# Fitting a nanobody to the strands of HPA2

The site on histone acetyltransferase HPA2 from Hyalangium posed a problem of mixed chemistry. Its strands presented aliphatic and aromatic side chains, interspersed with acidic groups and exposed backbone. A binder had to cover the nonpolar surface without stranding polar groups that would otherwise bond to water.

Target sequence: MECAVELVDLALTPNNKDYTVLVADRDGTLVGYACFGPTPMTEGTYDLYWIASDPTVRGQGVGASLISGMEADMRRRGARVIRIETSATEAYGPTRGFYASMKYTEEARFRDFYKVGDDLIILAKRL

Starting binder, a 126-residue nanobody: QVQLVESGGGLVQAGGSLRLSCAASGNFSSILLAGWYRQTPGSQRELVATILASNGNFAGNTNYVDSVKGRFTISGDNAKNTVYLQMSSLKPEDTAVYYCNLYVRLKDTGKNEAYWGQGTQVTVSS

Residues are numbered sequentially along each chain, not by an antibody scheme. All structures and outcomes here were computed by structure prediction, and none was measured in an assay.

At the start, the binder's CDR2 loop lay against target L30, Y33, W50 and D54. In CDR3, Y103 covered target V8, V23 and L30, while framework residues reached target L10, L12 and Y19.

## 1. Variant T50V/L52I/S54L

With T50V/L52I/S54L introduced into CDR2, predicted binding improved. Binder V50 still packed on target W50 but lost threonine's hydrogen bonds to W50 and Y33. I52 kept leucine's contacts with target L30 and Y33. L54 traded serine's hydrogen bond to target D54 for packing across V31, G32, S53 and D54.

The pose shifted, and binder N55 gained a backbone-to-backbone hydrogen bond with target L30, while binder L47 lost its backbone bond to target Y19. Added nonpolar burial may have outweighed the lost bonds, though no single replacement could be credited. All three were carried forward.

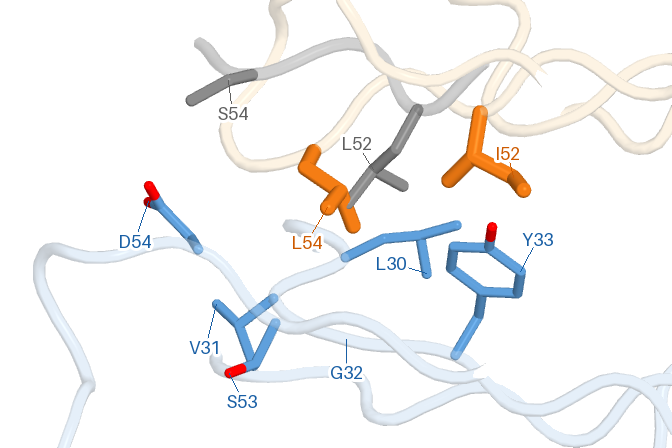
S54L and L52I beside target L30, V31, G32, Y33, S53 and D54, with old side chains gray, new ones orange and target residues blue. Only one of the repeated predictions is pictured each time, with dashes for its possible hydrogen bonds; a bond that most other predictions lack is treated as absent in the text.

## 2. Variant V50I

The computed verdict on V50I was that it stabilized binding. Both side chains packed on target W50, and no new partner appeared. Isoleucine keeps valine's branch near the backbone and adds one carbon, which plausibly filled the space beside the indole ring better. I50 was kept.

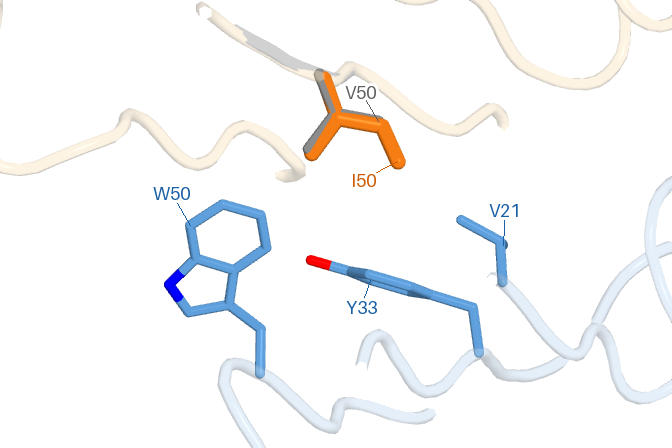
V50I with target V21, Y33 and W50.

## 3. Variant L54G/Y103A/N112H

Relative to the best design so far, L54G/Y103A/N112H made a far poorer predicted binder. No reliable bound arrangement emerged. Binder L54 had covered the target patch around G32, and Y103 had packed on target V8 and V23 while hydrogen-bonding to E6. N112, in CDR3, had only grazed the target. Stripping two substantial side chains was the likely cause, but the three effects could not be separated.

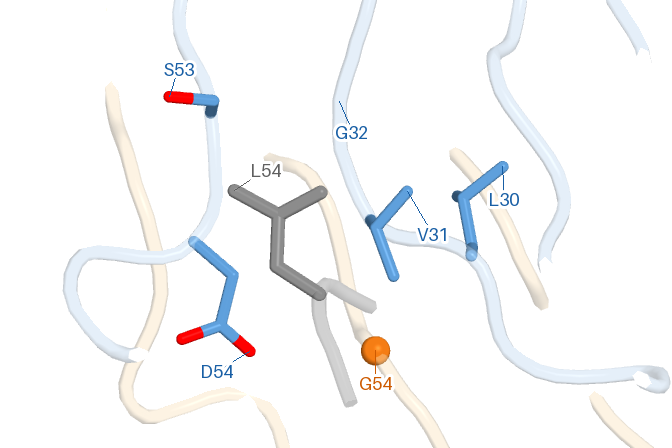
L54G with target L30, V31, G32, S53 and D54.

## 4. Variant Y103L

For Y103L, the takeaway was that predicted binding deteriorated. Leucine still packed on target V8 and V23, but it had no hydroxyl to offer E6. Nonpolar contact alone apparently could not replace tyrosine's combination of a broad ring and a polar tip.

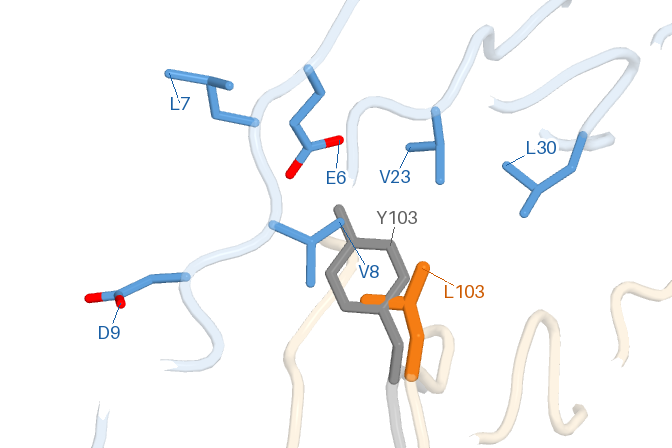
Y103L with target E6, V8, V23 and L30.

## 5. Variant N55S

When N55S was introduced into CDR2, modelled binding stayed about the same. Serine preserved the backbone bond to target L30 and a hydrogen bond to D54. It gave up asparagine's bond to target T56 and packing on T29 and D54, so those contacts seemed dispensable. N55 stayed in the best design so far.

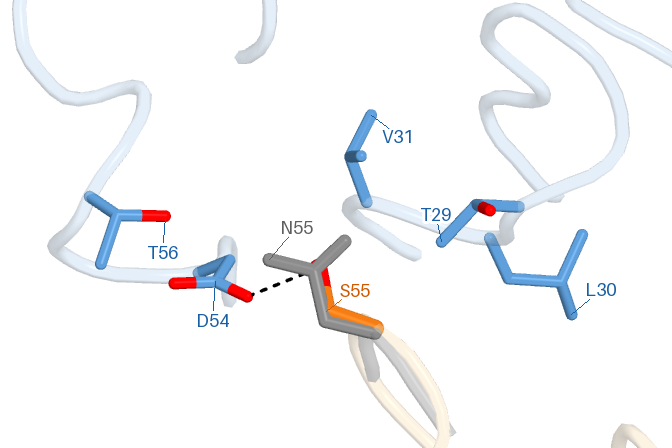
N55S with target T29, L30, D54 and T56.

## 6. Variant Y103M

Y103M was computed to destabilize binding. Flexible methionine reached target V8, V23 and also L30, and binder Q44 gained a hydrogen bond to target N16. As with leucine, however, the ring and the bond to target E6 were gone, and the extra contacts evidently did not compensate.

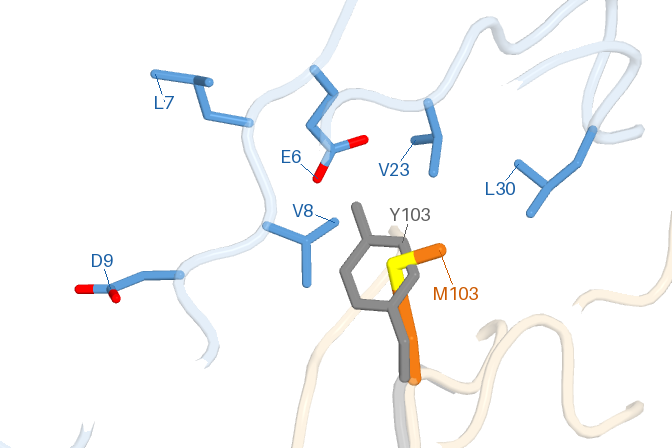
Y103M with target E6, V8, V23 and L30.

## 7. Variant A53F/L54W/N101Y

A53F/L54W/N101Y made a poorer predicted binder than the best design so far. In CDR2, A53 had brushed target L30, and F53 found no stable partner. W54 added target L30 and A52 to leucine's contacts. In CDR3, Y101 packed on target V8 and L10, where asparagine had hardly reached L10.

Meanwhile, binder N55 lost its backbone bond to target L30, and binder W116 left target L10. The bulky rings may have displaced their neighbors, although which one mattered was unresolved.

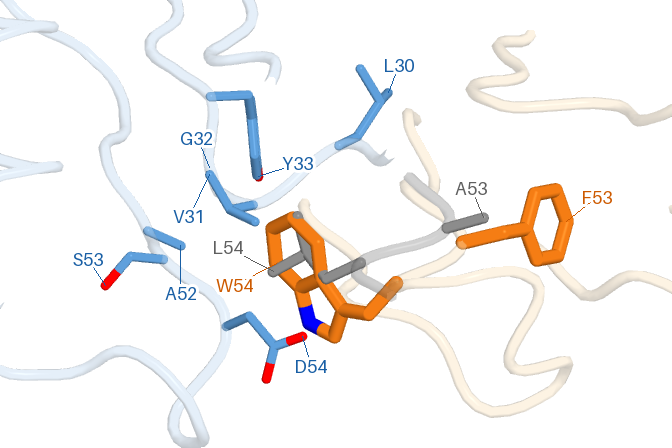
L54W and A53F with target L30, V31, G32, A52, S53 and D54.

## 8. Variant I52L/N112P/A114G

The result for I52L/N112P/A114G was a sharp deterioration in predicted binding. The complex could not be placed with confidence. Binder I52 had packed on target L30 and Y33, whereas N112 and A114 had only skimmed the target. Leucine had already been accommodated at 52 in the starting design, so suspicion fell on CDR3, where proline would restrict the backbone and glycine loosen it. This variant could not confirm that.

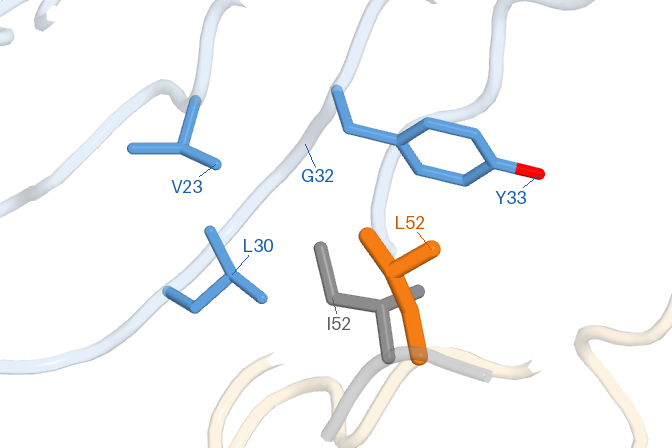
I52L with target V23, L30, G32 and Y33.

## 9. Variant A114G

With A114G alone, predicted binding was essentially unchanged. Alanine's faint contact with target D9 disappeared at no evident cost. The previous result therefore probably involved N112P, I52L or the replacements acting together. A114 was retained.

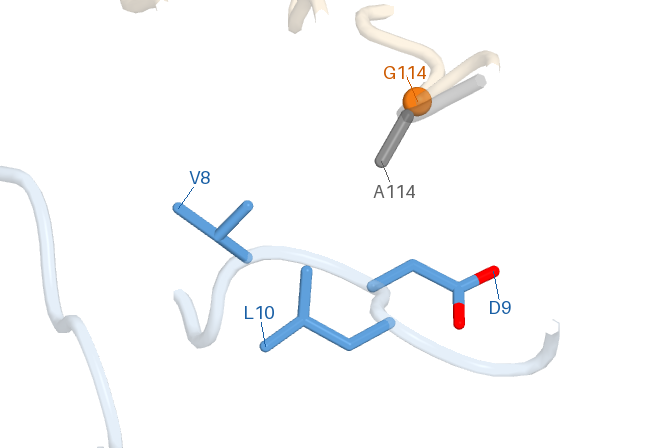
A114G with target V8, D9 and L10.

## 10. Variant L54V

The model judged L54V destabilizing for binding. The shorter valine touched only target D54, abandoning V31, G32 and S53. Binder N55 also lost its backbone bond to target L30, and small packing gains elsewhere did not make up the deficit. Leucine seemed to have the right reach to cover this patch while keeping the neighboring backbone in place, a bond also missing in the serine- and tryptophan-containing designs.

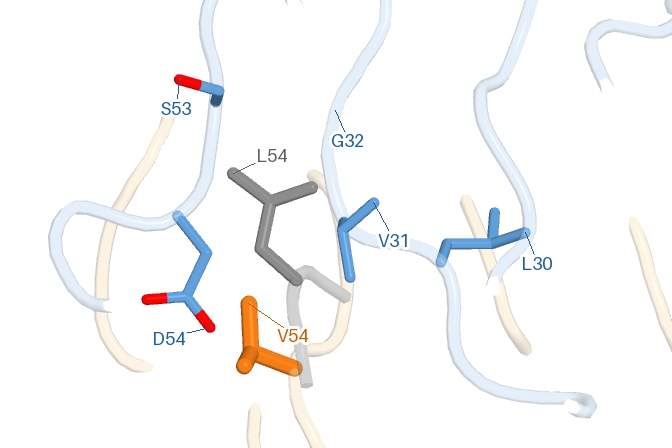
L54V with target V31, G32, S53 and D54.

## 11. Variant I52L/N55W/Y103V

Compared with the best design so far, I52L/N55W/Y103V was predicted to bind far more poorly. No dependable pose was found. Valine at 103 could not supply tyrosine's bond to target E6, and tryptophan put a large ring where binder N55 had bonded to target D54 and T56. Either could have been costly, and altered packing at 52 against target L30 and Y33 could not be excluded.

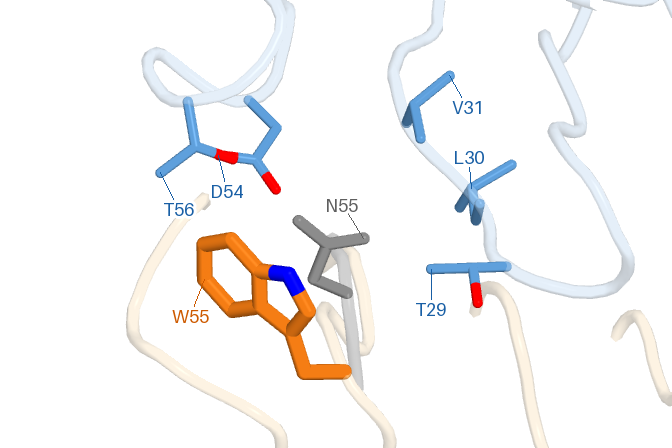
N55W with target T29, L30, D54 and T56.

## 12. Variant L32I

For L32I, in CDR1, the takeaway was a steep fall in predicted binding. Both isomers packed on target L30, so the contacts did not explain it. Moving the branch closer to the backbone might have disturbed the loop's shape, but that remained conjecture.

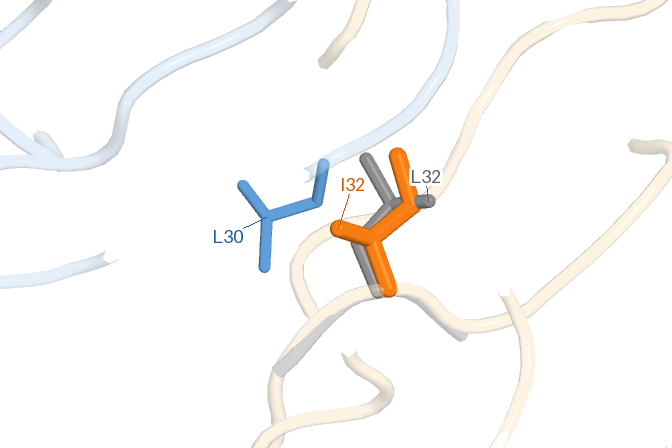
L32I with target L30.

## 13. Variant G56H

Introducing G56H into CDR2 left expected binding about level. Glycine had scarcely met target T29, whereas histidine packed against it and formed a hydrogen bond. Binder N55 lost its own packing on T29, so one contact may simply have replaced another. G56H was not carried forward.

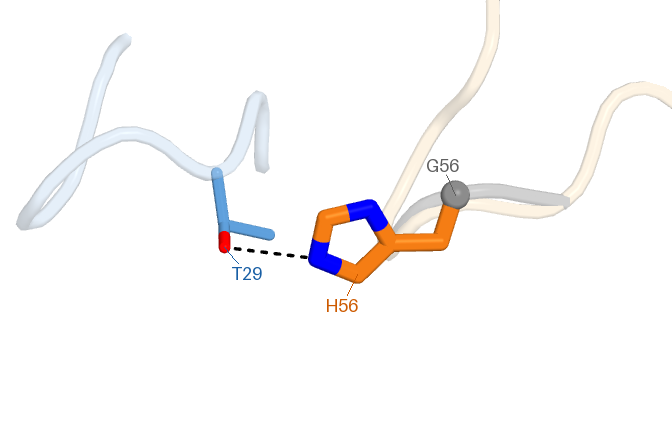
G56H with target T29.

## 14. Variant Y103H

Y103H was computed to be strongly destabilizing for binding. Histidine packed on target V8 but lost both V23 and the bond to E6, and binder W116 lost target L10. This smaller, more polar ring apparently supplied neither tyrosine's reach nor the nonpolar coverage that leucine and methionine had preserved.

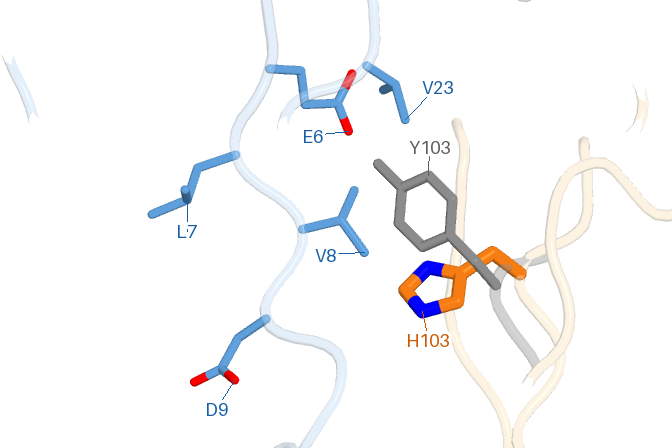
Y103H with target E6, V8 and V23.

## 15. Variant I52F

Relative to the best design so far, I52F made a better predicted binder. Isoleucine had packed on target L30 and Y33. Phenylalanine kept Y33 and exchanged L30 for V21 and V23, suggesting that its ring filled more of the nonpolar strand surface. Binder L54 also gained target Y33, though binder W116 lost target L10. F52 was kept.

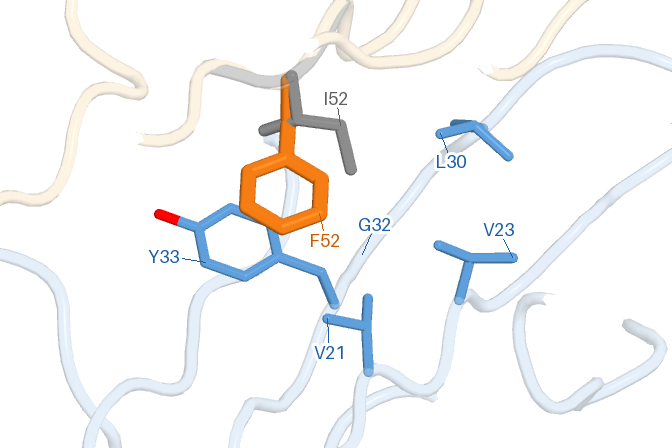
I52F with target V21, V23, L30 and Y33.

## What the target wants from a binder

The best design overall was variant 15, which differed from the start by T50I/L52F/S54L. Its predicted binding was far better than the starting design's, and its interface was modelled with moderate confidence.

Final sequence: QVQLVESGGGLVQAGGSLRLSCAASGNFSSILLAGWYRQTPGSQRELVAIIFALNGNFAGNTNYVDSVKGRFTISGDNAKNTVYLQMSSLKPEDTAVYYCNLYVRLKDTGKNEAYWGQGTQVTVSS

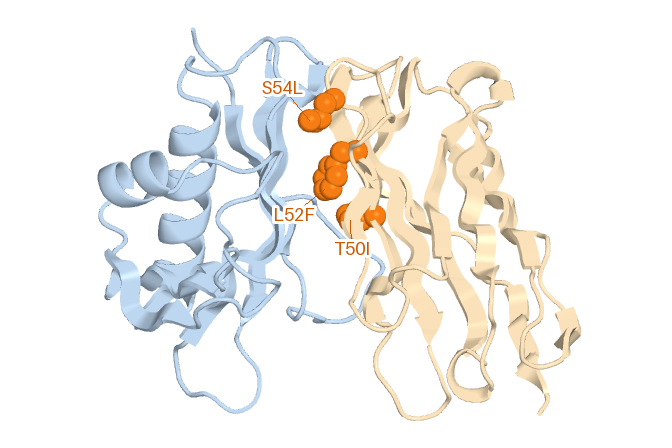
The whole final complex, with the target pale blue, the binder pale orange and side chains that differ from the start as orange spheres.

The predictions favored a nonpolar CDR2 face: isoleucine at binder position 50 against target W50, phenylalanine at 52 over V21, V23 and Y33, and leucine at 54 across the patch around G32. Beside these, they favored a small polar residue at binder 55 that kept the backbone bond to target L30. They also favored leucine at binder 32 and tyrosine at 103, with its ring on target V8 and its hydroxyl available to E6. Binder positions 56 and 114 tolerated the single replacements tried.

The predictions argued against shortening L54, swapping L32 for isoleucine, or replacing Y103 with leucine, methionine or histidine. Several bulky rings at once and proline in CDR3 also warranted caution, although those were tested only in combinations.